Student: The target is alpha-soluble NSF attachment protein from Chrysomelidae, possibly just one domain of it: MSHIETKAHQLMQEAEKKLSSGGFFRNLFTKSSERIEESIEYYMRAANLFKMSKNWSQAGHAFEDAADQCLRNNNEAEAAINYVEAAVCFKKCDVVKAIDLYTKAIELYQERDLVHSGVYRTSVRVEPMDAGRRLVCFI

The starting design is a 66-residue minibinder: SERIEFREERAEAARARFRRAAKKKKSGGPHDSDEEREVRQELIELLLALLEELQEEVREAAEERQ

The predicted pose of the binder on its target:
Amino acid sequence: MSHIETKAHQLMQEAEKKLSSGGFFRNLFTKSSERIEESIEYYMRAANLFKMSKNWSQAGHAFEDAADQCLRNNNEAEAAINYVEAAVCFKKCDVVKAIDLYTKAIELYQERDLVHSGVYRTSVRVEPMDAGRRLVCFI
Amino acid sequence: SERIEFREERAEAARARFRRAAKKKKSGGPHDSDEEREVRQELIELLLALLEELQEEVREAAEERQ
């Protein structure tokens, strides 16, 4: 294992320690969102080091982990960016996984459009169907 | 294929533009700018086209093994 990959694995472990529940007393002094943001930074740094080593699978997983933490922090734009970065990496080793991650990113971008356009999923599906199931069939 | 590579290059450029727009948004208000919305829509279209090409390649590869 190269020195670069060893450092990347250490960064993955640091990110996981930041997210550990065993740090309850530390949570009194640090907001959970701050710990999540720190883990995202460590995951992204690890991902870039894995890319430099051409370890595409582990780079993809590190970017995916970063994206998952972005979602926990309600940062959908950053999550989508990281899911695409993961998909680019997985294209080199697991095309099916890449397709899945591209799909996740697209769904996040599309959901933001629906919210900003003022279209609510419930109002689109529910208000036309207050006469019930028959309106759903026509939509 | 050359179409996939072309789409990947355009998608990479769109992602860079979107990342810069999203970064500026953190200092602004809660609403997307007109520019941010336009870049996001372009990125969605590019990613959907790329995804369709990738799915087609996977399907074709599976059929060739039969």

How does it sit?

Tutor: All structures and outcomes here come from computer prediction, not measurement. The binder lays two helices against a largely helical surface. From helix 2, L43, I44, L47, L48, L50, L51 and L54 cover a hydrophobic strip that includes the target's I99, Y102, I106 and Y109. From helix 1, R15, F18 and R19 rest against the target's V84, A77 and I81. Salt bridges join the binder's E8, D32 and R40 to the target's K91, R112 and D113, respectively.

Student: The starting design is our first reference. Does R19Q compromise binding relative to it?

Tutor: No, it is predicted to match it. In helix 1, R19 lies against the target's I81, whereas glutamine hydrogen-bonds to the target's E85. The pose shifts, adding packing on the target's I81 and V84 but breaking the binder's E8 away from K91. Gains and losses may cancel, and the reference stays.

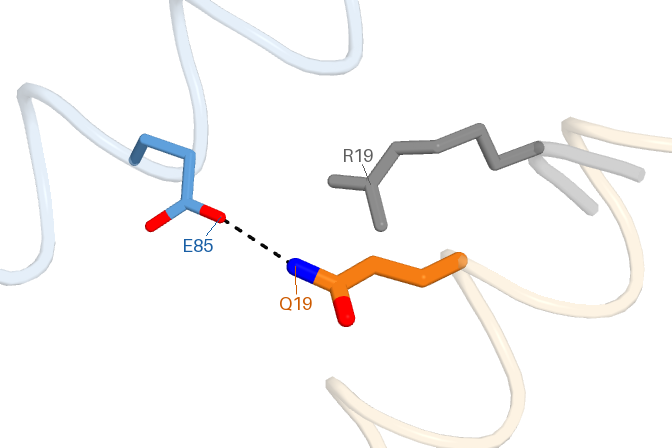
R19Q near the target's E85, with the old binder laid onto the new pose; in close-ups the old side chain is gray, the new one orange and target residues blue. Dashes in these pictures mark polar contacts in a single prediction; some don't hold up in repeat predictions, and the text doesn't count them.

Student: Could L47V weaken the interaction with the target?

Tutor: Yes, the prediction is that it does. L47 sits midway along helix 2, touching the target's V84, Y102, I106 and Y109. With valine, no reliable pose emerges. Branching so near the backbone may fit this spot poorly, but there are no contacts to confirm that. We keep leucine.

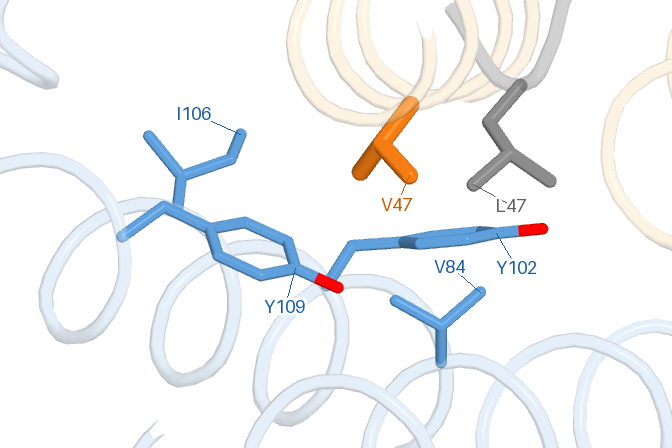
L47V with the target's V84, Y102, I106 and Y109.

Student: Describe the binding consequence of E8W+R15F.

Tutor: Decline, as predicted. In helix 1, E8 pairs with the target's K91 and R15 lies against its V84. Swapping both charges for aromatic rings leaves the binder's placement uncertain. Neither mutation can be blamed alone, and both are dropped.

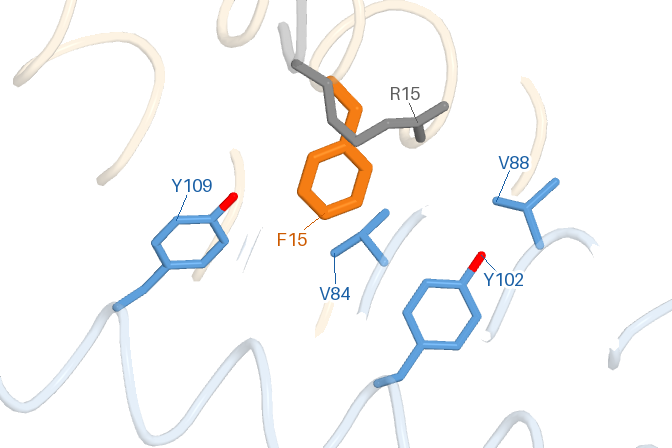
R15F with the target's V84, V88, Y102 and Y109.

Student: Tell me whether L43V+L50I affects how the binder binds the target.

Tutor: It seems to: predicted binding improves. These helix 2 positions keep their partners, 43 against the target's Y109 and 50 against its Y102. The branched side chains may sit more neatly on those rings, but the contacts don't show why, or which mutation matters. The pair becomes the reference.

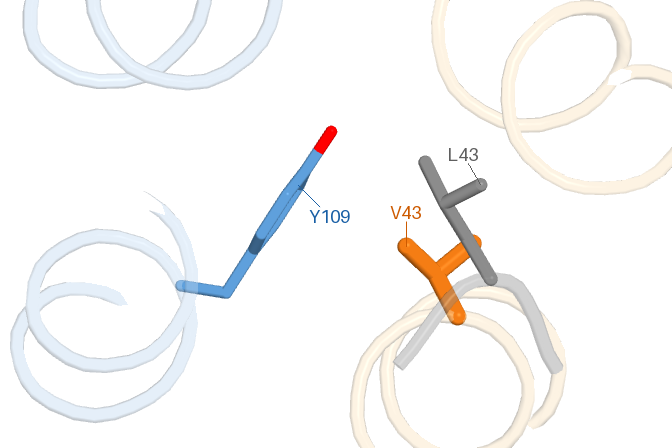
L43V beside the target's Y109.

Student: Does L48V compromise binding relative to the new reference?

Tutor: No, the two are predicted to be about level. Leucine and valine both reach from helix 2 to the target's I106, so a smaller hydrophobic group appears sufficient. The reference keeps L48.

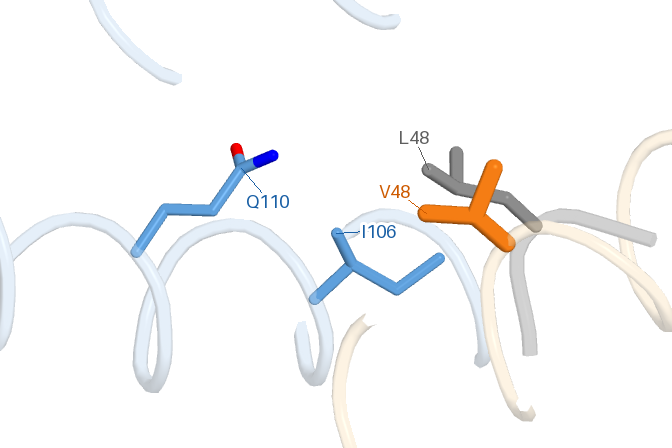
L48V near the target's I106 and Q110.

Student: Could E8F weaken the interaction?

Tutor: Yes, it likely weakens it. Phenylalanine still leans from helix 1 onto the target's K91 and also reaches Y102, but it cannot form glutamate's salt bridge. The binder gains contacts elsewhere, R15 with the target's E85 and H31 with its H116, apparently without compensating. A large ring may be ill suited beside that lysine, which would also fit the tryptophan variant. E8 stays.

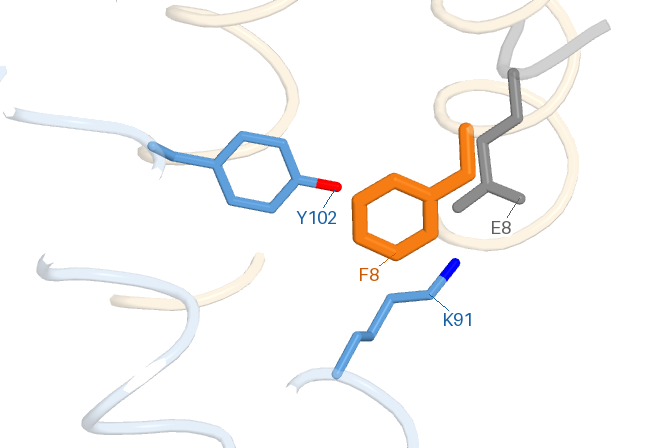
E8F with the target's K91 and Y102.

Student: What is the binding consequence of L51W?

Tutor: None, going by the prediction. L51, in helix 2, touches the target's I99 and I106. Tryptophan keeps those, adds Y102 and V126, and hydrogen-bonds to T103. There seems to be room for bulk, but extra contact brings no clear gain, so we retain leucine.

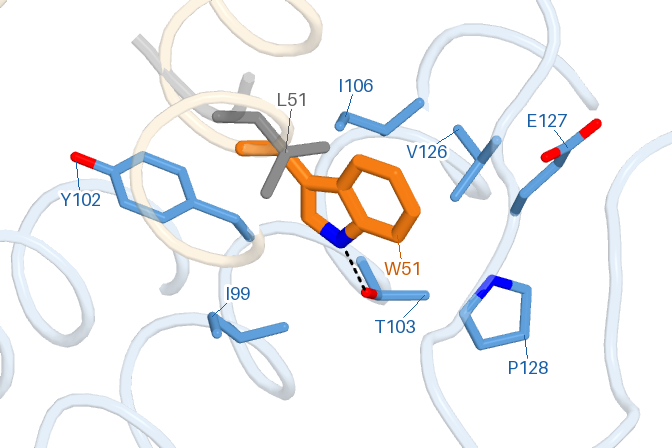
L51W among the target's I99, Y102, T103, I106 and V126.

Student: Tell me whether I44V affects binding.

Tutor: It doesn't appear to in the prediction. I44, in helix 2, touches the target's Y109 and Q110. Valine, one carbon smaller, holds only Y109, which suggests the Q110 contact is dispensable. The reference is unchanged.

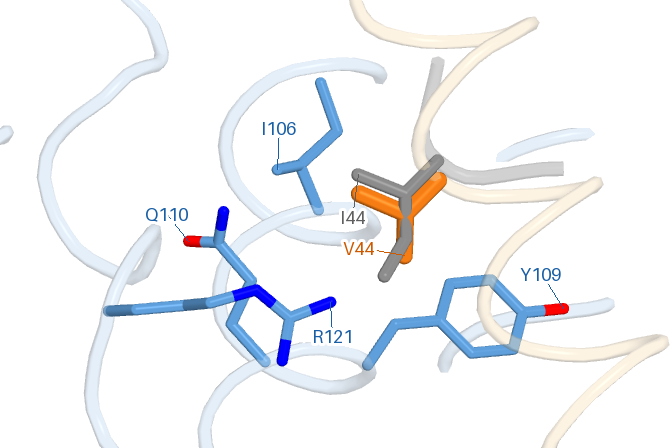
I44V near the target's I106, Y109 and Q110.

Student: Does F18I compromise binding relative to the reference?

Tutor: No, predicted binding is much the same. F18 reaches from helix 1 to the target's Y109, which isoleucine only grazes. Perhaps helix 2 already covers that tyrosine well enough. We stay with F18.

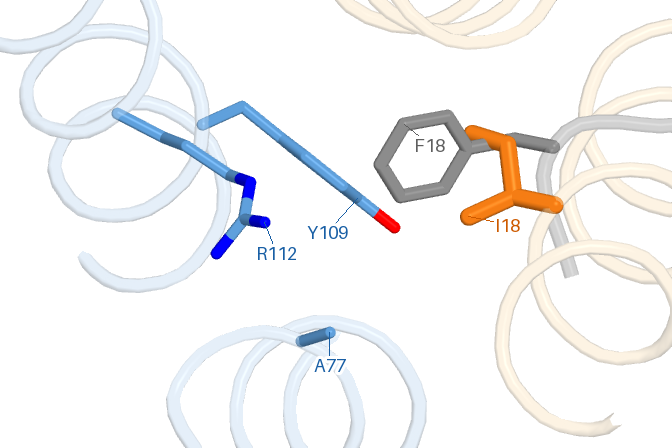
F18I near the target's A77, Y109 and R112.

Student: Could K25E+L47Y weaken the interaction?

Tutor: Yes, it is expected to. In helix 1, K25 sits near the target's similarly charged R112, and glutamate turns that into a salt bridge. In helix 2, tyrosine keeps leucine's partners, the target's V84, Y102, I106 and Y109. The contacts alone don't explain a decline. The ring may crowd its site, but the mutations aren't separated, and neither is kept.

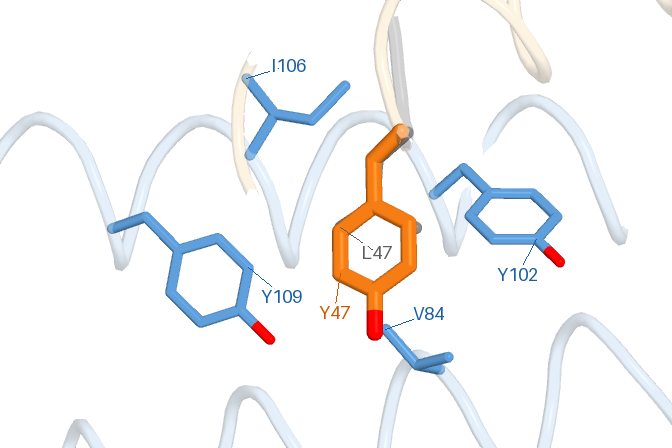
L47Y with the target's V84, Y102, I106 and Y109.

Student: Give me a verdict on the binding consequence of I44H+V58G.

Tutor: Decline, and the predicted drop is large. In the reference, these helix 2 residues meet opposite ends of the strip, I44 at the target's Y109 and Q110, and V58 at its V95. The variant has no dependable pose. Histidine is more polar, while glycine removes a side chain and tends to loosen helices, so either or both could be responsible. Both are discarded.

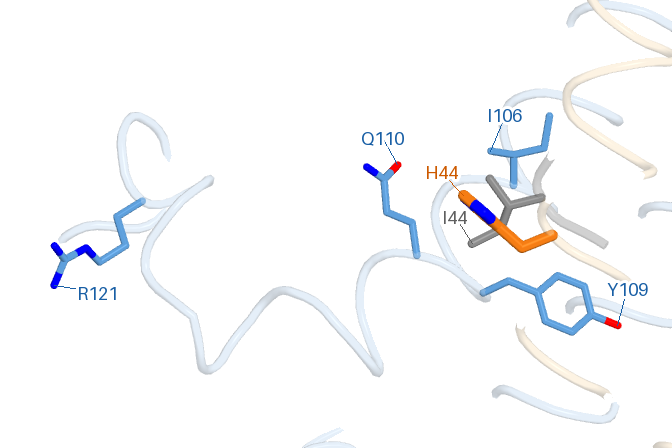
I44H near the target's I106, Y109 and Q110.

Student: Tell me whether R40Y affects how the binder binds.

Tutor: It seems to: modelled binding weakens. R40, in helix 2, lies against the target's Y109 and forms a salt bridge with D113, despite the positive R112 nearby. Tyrosine gives those up to hydrogen-bond with the target's R112 and touch H116. Arginine's long, charged side chain probably suits this spot better, and it stays.

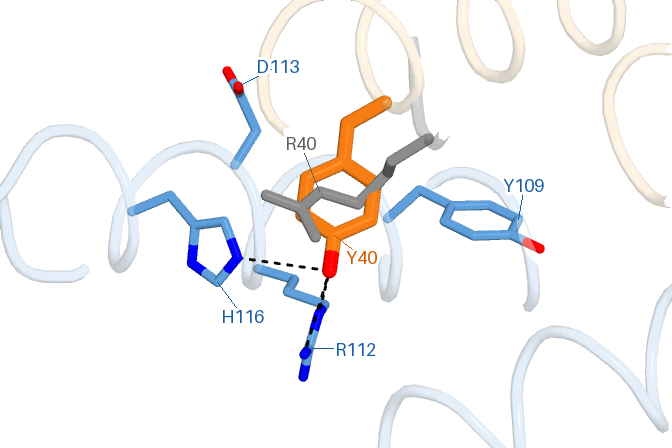
R40Y with the target's Y109, R112, D113 and H116.

Student: Does S33L compromise binding relative to the reference?

Tutor: No, it's a predicted improvement. Neither serine nor leucine at this early helix 2 position touches the target consistently, and the binder's E8 even loses its salt bridge to K91, so that bridge seems not to be essential. The contacts don't account for the gain, though leucine might stabilize the binder's own fold. This is the new reference.

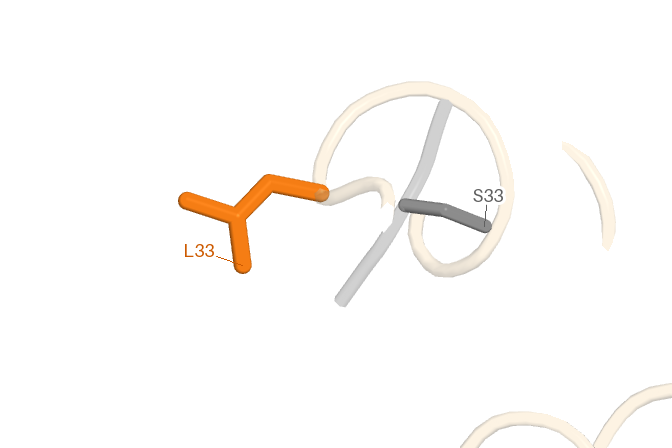
S33L, with no target residue close enough to be drawn.

Student: Could L47N weaken the interaction?

Tutor: Unlikely; the prediction is that it strengthens it. Asparagine in this central helix 2 position keeps the target's Y102 and I106 but lets go of V84 and Y109. Helix 1 adjusts: E8 moves from the target's K91 to V88, R15 forms a salt bridge with E85, and F18 meets I81. A compact side chain may let the helices settle better. Size alone can't explain it, given valine's decline, but asparagine is polar and, like leucine, branches farther from the backbone. The reference has also changed since that round. We carry L47N forward.

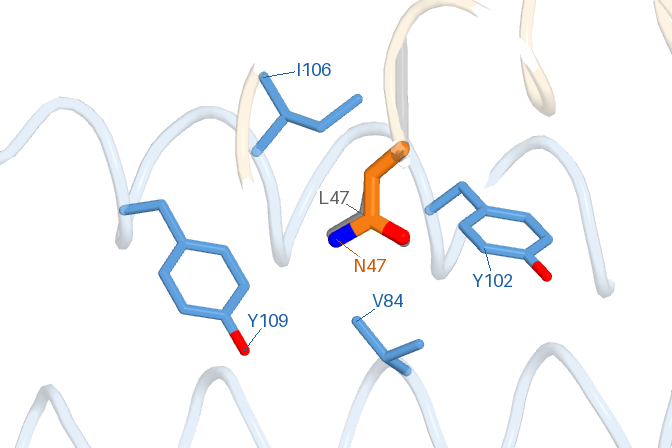
L47N with the target's V84, Y102, I106 and Y109, the old binder laid onto the new pose.

Student: Describe the binding consequence of E52D.

Tutor: None is predicted. Both acids at this helix 2 position lack a lasting contact with the target, and the charge is conserved. The binder's neighboring L51 slips off the target's Y102 with no evident cost. The reference keeps E52.

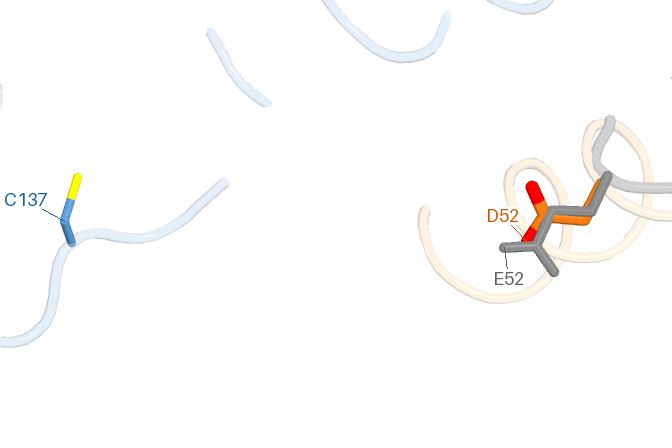
E52D with the target's C137.

Student: Tell me whether V58Y affects binding.

Tutor: It seems to: computed binding improves. Late in helix 2, the reference's V58 only brushes the target's V95 and I99. Tyrosine rests properly on V95 and V96, so its longer reach probably covers hydrophobic surface that valine leaves open. It becomes the reference.

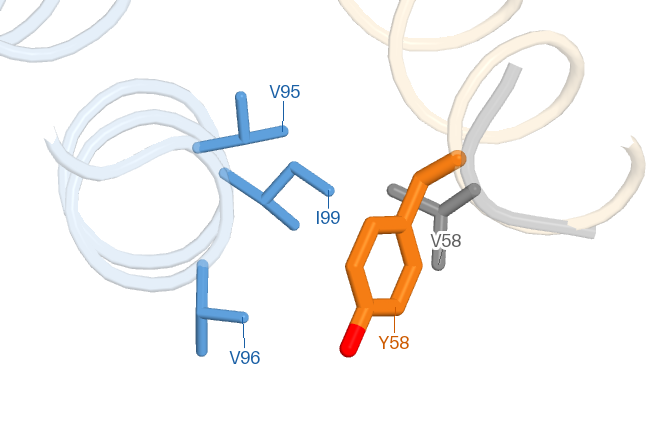
V58Y with the target's V95, V96 and I99.

Student: Which design is best overall?

Tutor: The one carrying S33L+L43V+L47N+L50I+V58Y. It is predicted to bind far better than the start, with a confidently modelled interface: SERIEFREERAEAARARFRRAAKKKKSGGPHDLDEEREVRQEVIELNLAILEELQEEYREAAEERQ

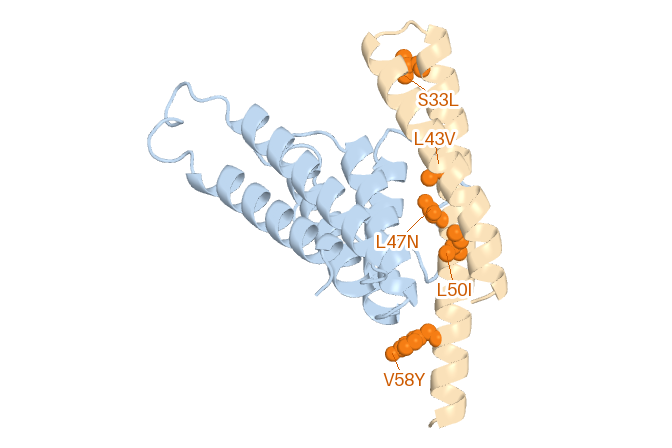
The whole final complex, with the target pale blue, the binder pale orange and side chains that differ from the start as orange spheres.

Student: So what does this target want from a binder?

Tutor: The predictions favor a helix covering the target's strip from V95 and V96, through I99, Y102 and I106, to Y109. Binder positions 43, 44, 48, 50, 51 and 54 supply hydrophobic packing, with valine at 43 and isoleucine at 50 favored as a pair. Position 58 benefits from tyrosine's reach, while central position 47 does best with small, polar asparagine. Away from the interface, leucine is favored at 33.

Around the strip, they favor complementary charges, particularly R40 facing the target's D113. In the final design, the binder's E8, R15, R19 and R37 also pair with the target's K91, E85, E78 and D113, respectively, though not every bridge appears necessary. Positions 18, 19, 44, 48, 51 and 52 each tolerate the single mutation tried.

They disfavor aromatic rings replacing the charges at 8 or 40, valine at 47, and the combinations E8W+R15F, K25E+L47Y and especially I44H+V58G. Adding contacts does not by itself improve predicted binding, so each side chain has to be judged by how it fits its site.